# Mutations in a minibinder against Limosilactobacillus acylphosphatase

The starting design is a 67-residue minibinder that lays its second and third helices against an acylphosphatase from an unclassified Limosilactobacillus. All structures and outcomes here come from a prediction model and its scoring of the interface, and none has been checked by experiment.

Target sequence: MLNYHFHVYGRVQGVGFRGTVYYTATKLGLTGFVRNENDGSVYIEIQGSAKAMQKFSDQLDRGMTPYARISKIEKTSGQLTDYRAFTIEY

Starting design: RLRELVDEARALLESGNATKEQVEAVSEAFDKALDEAIDANGGITSETLRNLKEFIELMEKLGEQQQ

The two are predicted to dock like this:
Amino acid sequence: MLNYHFHVYGRVQGVGFRGTVYYTATKLGLTGFVRNENDGSVYIEIQGSAKAMQKFSDQLDRGMTPYARISKIEKTSGQLTDYRAFTIEY
Amino acid sequence: RLRELVDEARALLESGNATKEQVEAVSEAFDKALDEAIDANGGITSETLRNLKEFIELMEKLGEQQQ
Repeated sequence: MLNYHFHVYGRVQGVGFRGTVYYTATKLGLTGFVRNENDGSVYIEIQGSAKAMQKFSDQLDRGMTPYARISKIEKTSGQLTDYRAFTIEY
Repeated sequence: RLRELVDEARALLESGNATKEQVEAVSEAFDKALDEAIDANGGITSETLRNLKEFIELMEKLGEQQQ
């Protein structure tokens, strides 16, 4: 079980990014949340198996959506948390 | 509202000449409508998830058209 926190910078709000993150994480059986930040970035807390996390990370590295433009991703390890599902927060 | 935006994205794809601005406008509207739907229902419904899946697929296809 891995827990990662991602801060994603660039043109990532208003381009279908959160919805794609939500769909991808849910399909892979990952839990956590995604949220737009006031500075225009997107924040993700995501938890699950290493195999599912690798697939999620690969999609994130490819830009998640064709209209997003990621300039920087800050990734940190987090503590395992009792998430019940993957949600969109705000 | 989400279904209307899915239909709009599909129309853009089928036109074959959607501009980047048109796609961005519908995507921004969809993000807003998604927030409103989640707030109204206290979560994501099966219908919302279906619309989201369709929207994601259409955005991927539109991105391929525009490179």

Binder helix 2 runs along the target's G14–V15–G16 loop and reaches target R18, I88 and Y90. Helix 3 covers the target helix bearing G19, T20, Y22 and Y23, and both binder helices meet target Y67. Below, residues belong to the binder unless marked as the target's.

Round 1. L52H and G63V alter helix 3, where L52 rests on target G19 and Y22, and the G63 backbone hydrogen-bonds to target Y67. Predicted affinity falls sharply, and no reliable binding pose emerges. A polar ring may suit the leucine's site poorly, or valine may crowd the tyrosine.

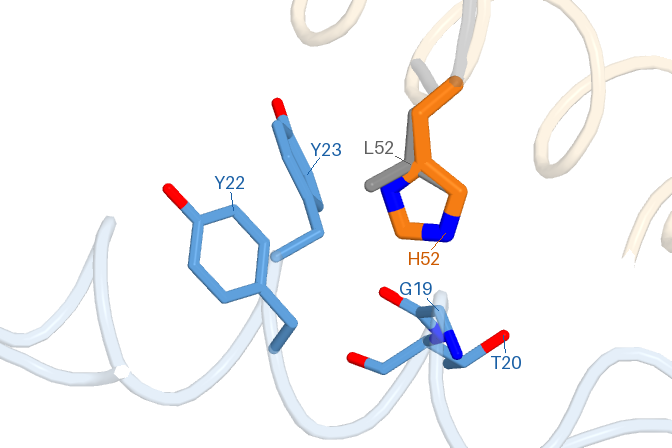
L52H overlaid on the earlier pose near target G19, T20, Y22 and Y23, with the old side chain gray, the new one orange and target residues blue. Only one of the repeated predictions is pictured each time, with dashes for its possible hydrogen bonds; the discussion ignores those that don't recur across predictions.

Round 2. E24I replaces a helix 2 glutamate that forms a salt bridge with target R11. Predicted affinity is essentially unchanged, and the mutation is not kept. I24 only grazes the target. D31 gains a salt bridge to target R18, perhaps offsetting the lost bridge and the hydrogen bonds that S27 and D31 lose to the target loop.

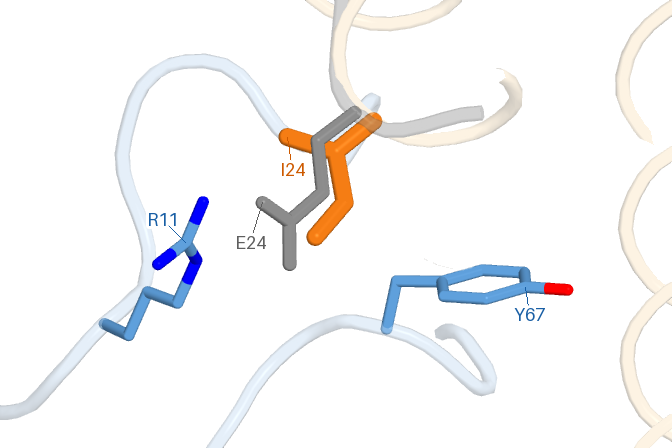
E24I with target R11 and Y67.

Round 3. E28K changes a helix 2 residue that touches target G14 and bonds to it backbone to backbone, while M59Q changes a helix 3 residue that brushes target P66 and Y67. The pair is superior by the score and is carried forward. K28 retains the backbone bond, and Q59 lies against target Y67 and hydrogen-bonds to the backbone of target V15. That amide contact may outweigh bonds lost at S27, D31 and D39, though neither mutation is tested alone.

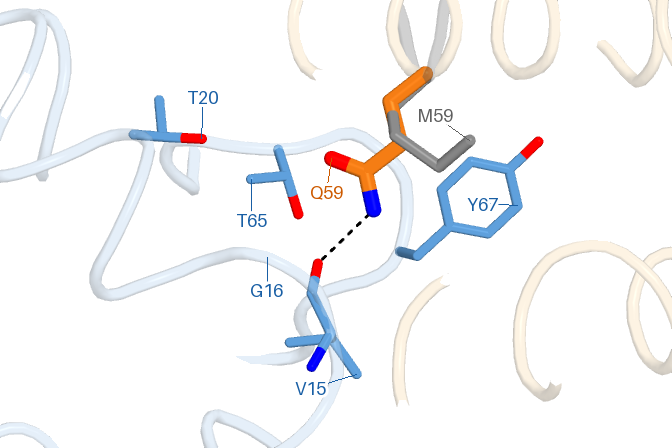
M59Q with target V15, G16, T20, T65 and Y67.

Round 4. D35E lengthens the helix 2 acid that pairs with target R18 and leans on target Y90. Predicted affinity falls. E35 keeps both contacts, but D31 no longer packs against target G14, suggesting that the extra methylene disturbs the fit nearby.

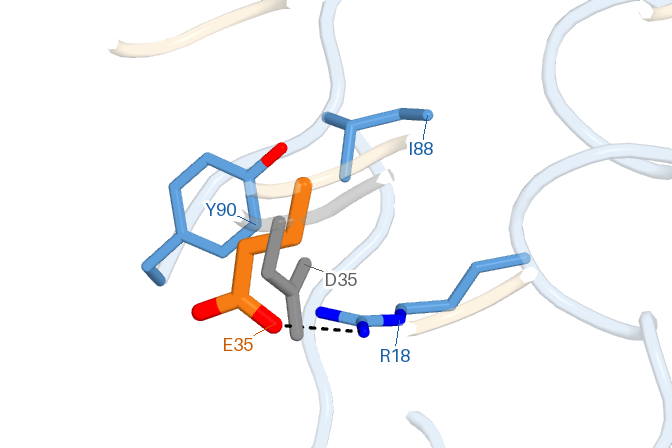
D35E with target R18, I88 and Y90.

Round 5. E24I again removes the salt bridge to target R11, now alongside E60N, at a helix 3 position just touching target P66. Predicted affinity rises, making this the best design so far. I24 settles on target Y67, D31 regains its bond to target G16, and N60 stays peripheral. Since E24I was neutral earlier, the gain may depend on N60 or on the round 3 mutations.

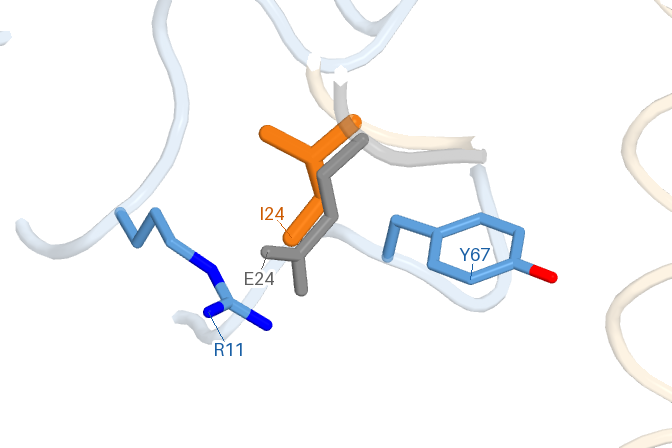
E24I beside target R11 and Y67.

Round 6. L34F puts an aromatic ring in helix 2, where leucine contacts target I88. The variant is far superior by the score and is kept. F34 holds that contact while I38 eases away from it, and D35 adds a hydrogen bond to target Y90. The broader side chain probably fills this hydrophobic site more completely.

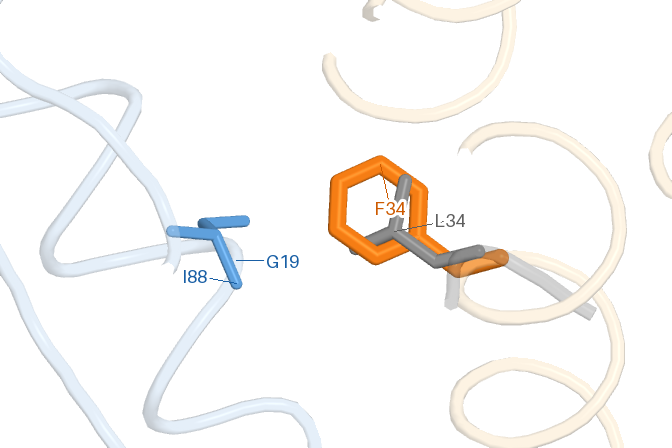
L34F with target G19 and I88.

Round 7. I44T changes a loop residue lying on target Y22, and L62Y changes a helix 3 residue whose backbone bonds to target Y67. Predicted affinity falls steeply, and the binder cannot be placed with confidence. Lost hydrophobic surface at 44 or added bulk at 62 could be responsible.

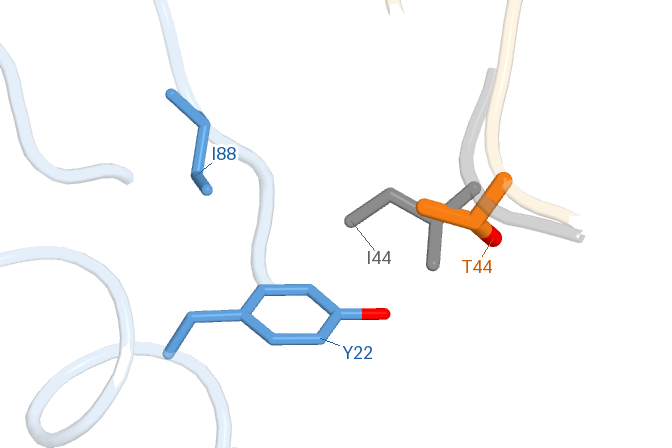
I44T overlaid on the earlier pose near target Y22 and I88.

Round 8. K28M, D31N and D35H all lie on helix 2. The K28 backbone bonds to target G14, D31 bonds to the backbone of target G14, V15 and G16, and D35 engages target R18 and Y90. The result is far inferior by the score, with no dependable pose. Removing both acids is a plausible cause, since carboxylates suit backbone NH groups and arginine.

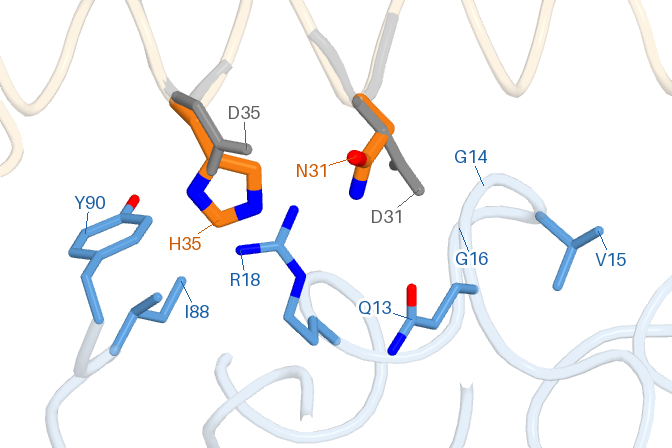
D31N and D35H overlaid on the earlier pose near target Q13–G16, R18 and Y90.

Round 9. I24V trims a contact with target Y67, and I56R puts a charge where helix 3 packs against target T20 and Y23. There is a large fall in predicted affinity, and the pose is uncertain. Burying arginine seems more disruptive than losing a methyl group, but the two effects are not separated.

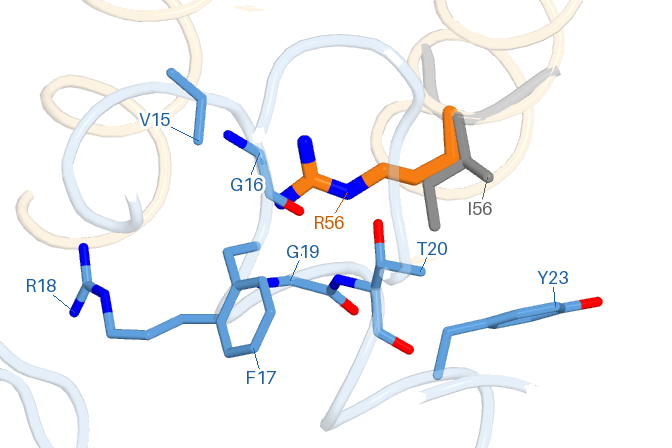
I56R overlaid on the earlier pose near target V15–T20 and Y23.

Round 10. V23S, D35E and G63L come together. V23, on helix 2, and G63 both contact target Y67, while D35 holds target R18 and Y90. The variant scores as far inferior and has no trustworthy pose. D35E was already unfavorable alone, and a polar serine or bulky leucine beside target Y67 may add to the cost.

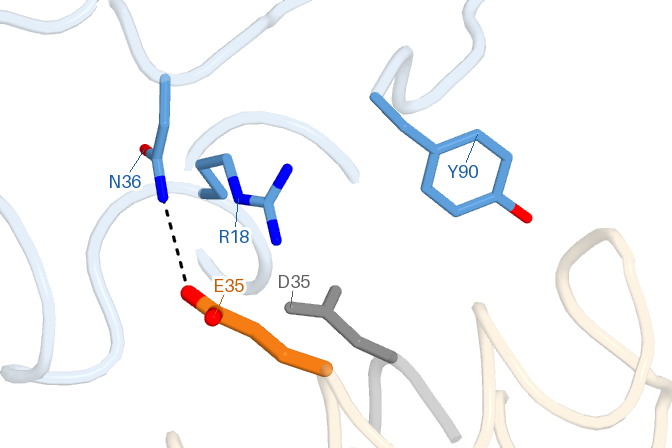
D35E with target R18, N36 and Y90.

Round 11. D31F replaces the acid bonded to the target loop. It comes with N60E, at the edge of target P66, and with G63Q and Q66V, where helix 3 hydrogen-bonds to target Y67. Predicted affinity falls heavily. The binder shifts, F31 lies on target V15, G16 and Y67, and the other new residues make little or no contact. A phenyl ring cannot supply aspartate's hydrogen bonds, which probably contributes.

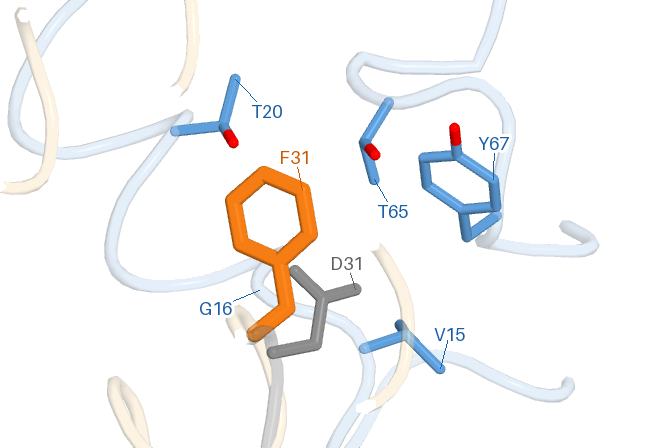
D31F near target V15, G16, T20, T65 and Y67, with the old binder overlaid on the new pose.

Round 12. V23A, K28S, D31N and I56M change residues that touch, respectively, target Y67, target G14, the target's G14–G16 loop, and target T20 and Y23. By the score, the combination is far inferior. The pose moves, A23 and S28 lose steady contact, and M56 keeps its partners. N31 touches the loop without hydrogen-bonding to it, again suggesting that the carboxylate matters.

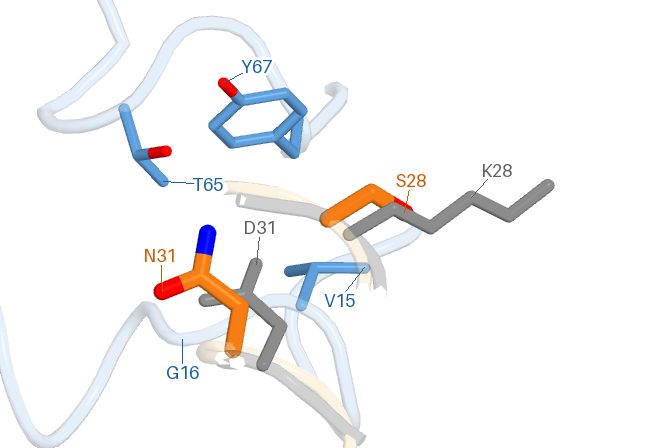
D31N and K28S near target V15, G16, T65 and Y67, with the old binder overlaid on the new pose.

Round 13. K28S, L62F and G63E alter residues whose backbones bond to target G14 or Y67, and I38V shortens a helix 2 residue that skims target I88 and Y90. Predicted affinity falls far below that of the best design so far. Without a reliable pose, the contacts cannot explain the loss.

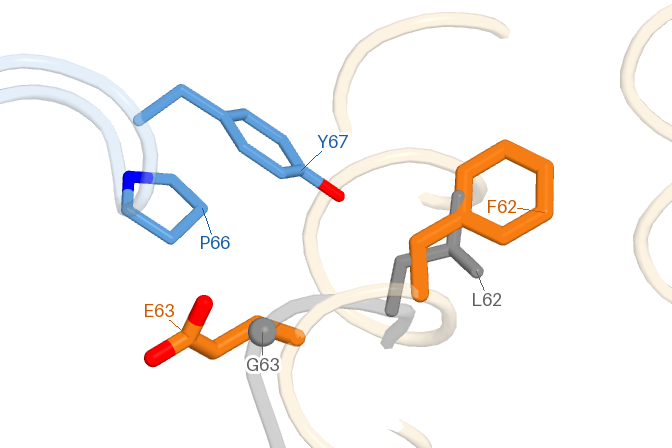
G63E and L62F with target P66 and Y67.

Round 14. K20V replaces a helix 2 lysine that touches target Y67 and sits near the positive charge of target R69. A9M in helix 1, N17T in a loop and A29S in helix 2 change residues with no steady target contact. Predicted affinity rises, and all four are kept. V20 still meets target Y67, while the others stay off the interface. Relief of charge repulsion is a likely reason, although K20V is not isolated.

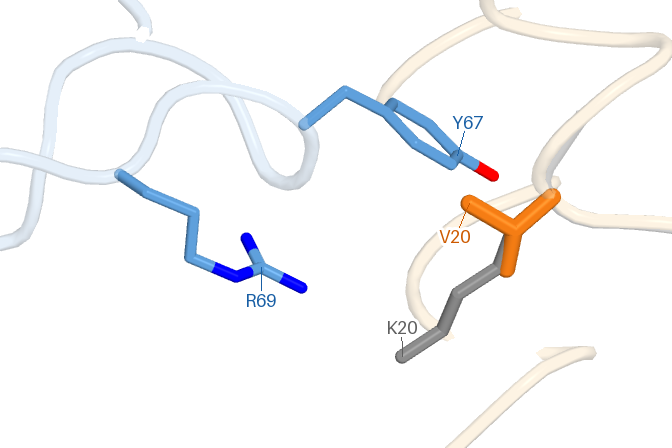
K20V with target Y67 and R69.

Round 15. L52I and L62I move the branch point of two helix 3 leucines, the first resting on target G19 and Y22, the second bonded through its backbone to target Y67. The pair proves far inferior by the score. I52 keeps its partners, but I62 barely reaches target Y67, and I24, D31 and D35 each lose an interaction. Branching close to the backbone may change how the helix sits.

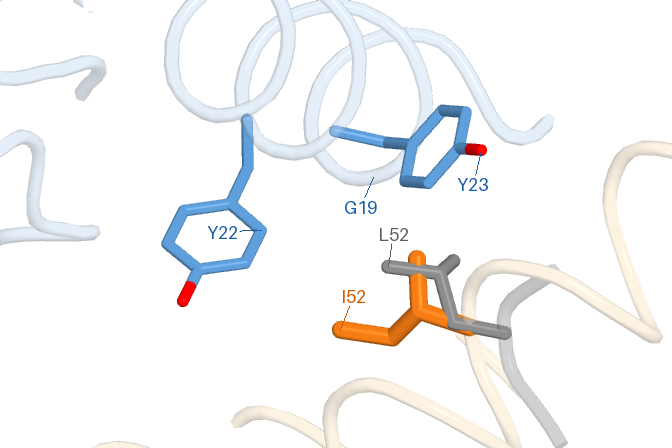
L52I with target G19, Y22 and Y23.

Round 16. S29A reverts a position off the interface, L49R replaces a helix 3 contact with target Y23, and L62V changes the leucine bonded to target Y67. Predicted affinity falls a long way. R49 only grazes target Y22, V62 only grazes target Y67, and A29 makes no steady contact. Lost hydrophobic cover at 49 and another β-branched residue at 62 are both possible causes.

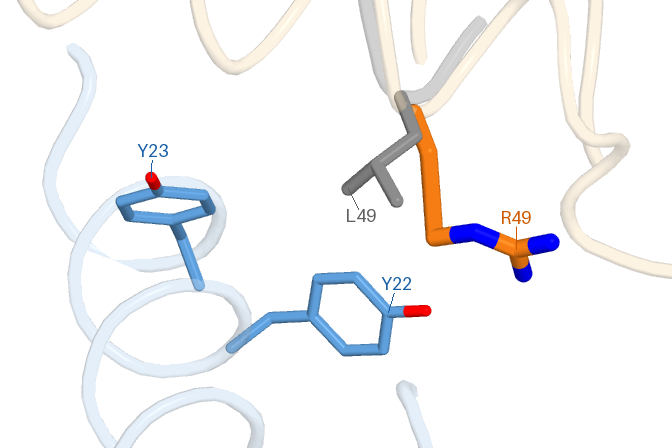
L49R with target Y22 and Y23.

Round 17. D35R reverses the charge facing target R18 and Y90, while L62Q and Q66A change two hydrogen-bond partners of target Y67. The design is far inferior by the score, and its placement is unresolved. Repulsion between R35 and target R18 is a reasonable suspect, as is loss of the Q66 amide.

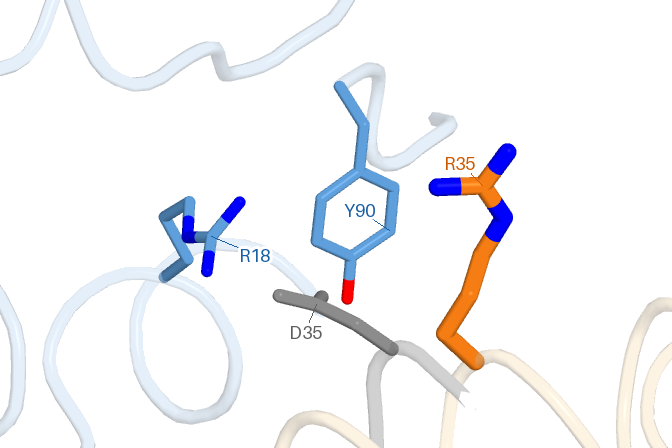
D35R with target R18 and Y90.

Round 18. V23A shrinks a side chain touching target Y67, and L5V in helix 1 and K32D in helix 2 change residues without steady target contact. Predicted affinity rises, and all three are carried forward. A23 still meets the tyrosine, while V5 and D32 remain off the interface. F34 gains contact with target G19 and Q59 with target P66, although L62 loses its backbone bond. The helices may seat more snugly, but no single mutation can be credited.

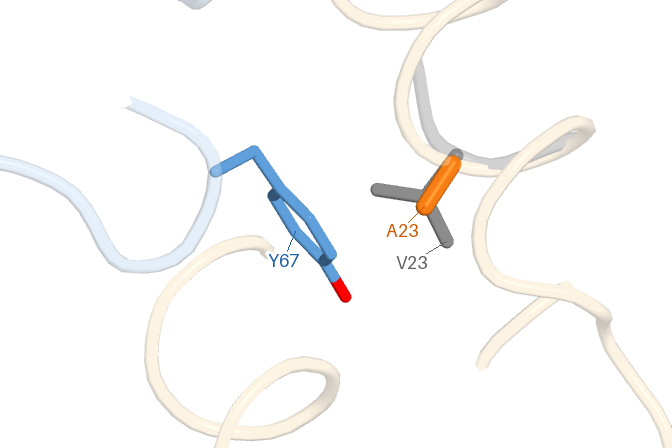
V23A with target Y67.

Round 19. A23Y and I24Q replace two nonpolar contacts with target Y67, and S27H enlarges the helix 2 residue against target V15. A steep fall in predicted affinity follows. Y23 scarcely touches target Y67, Q24 bonds to it through the backbone, and H27 lies against both it and target V15. V20 and Q59 lose their packing on that tyrosine, suggesting that larger side chains disrupt the fit around it.

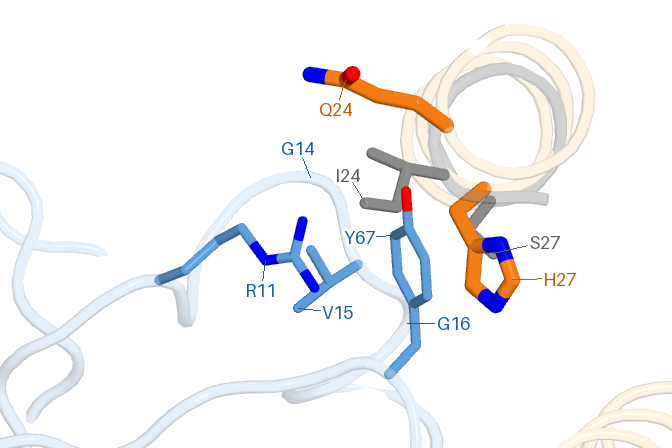
S27H and I24Q with target R11, G14–G16 and Y67.

The best design overall comes from round 18. It is far superior to the start by the score, and its interface is predicted with confidence. It carries L5V, A9M, N17T, K20V, V23A, E24I, E28K, A29S, K32D, L34F, M59Q and E60N.

Final design: RLREVVDEMRALLESGTATVEQAIAVSKSFDDAFDEAIDANGGITSETLRNLKEFIELQNKLGEQQQ

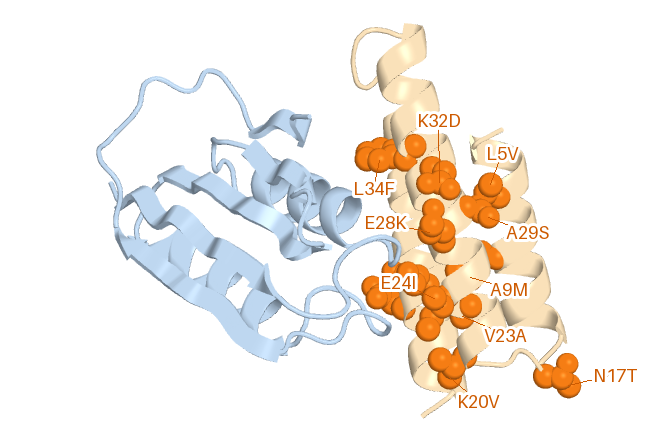
The final complex, with the target pale blue, the binder pale orange and side chains that differ from the start as orange spheres.

Against this target, the predictions favor two short acids on helix 2: D31 for the backbone of the target's G14–G16 loop, and D35 for target R18 and Y90. Beside them, they favor phenylalanine over leucine at 34, against target G19 and I88, the only gain traced to a single mutation. Hydrophobic I44, L49, L52 and I56 cover the target helix. Around target Y67, the favored arrangement has compact nonpolar residues at 20, 23 and 24, small S27 and G63, and hydrogen-bonding glutamines at 59 and 66.

The predictions disfavor lengthening D35, even to glutamate. On the less direct evidence of combined mutations, they also disfavor removing either acid, putting polar or charged groups on the hydrophobic patch, enlarging S27 or G63, and replacing L52 or L62, even with isoleucine.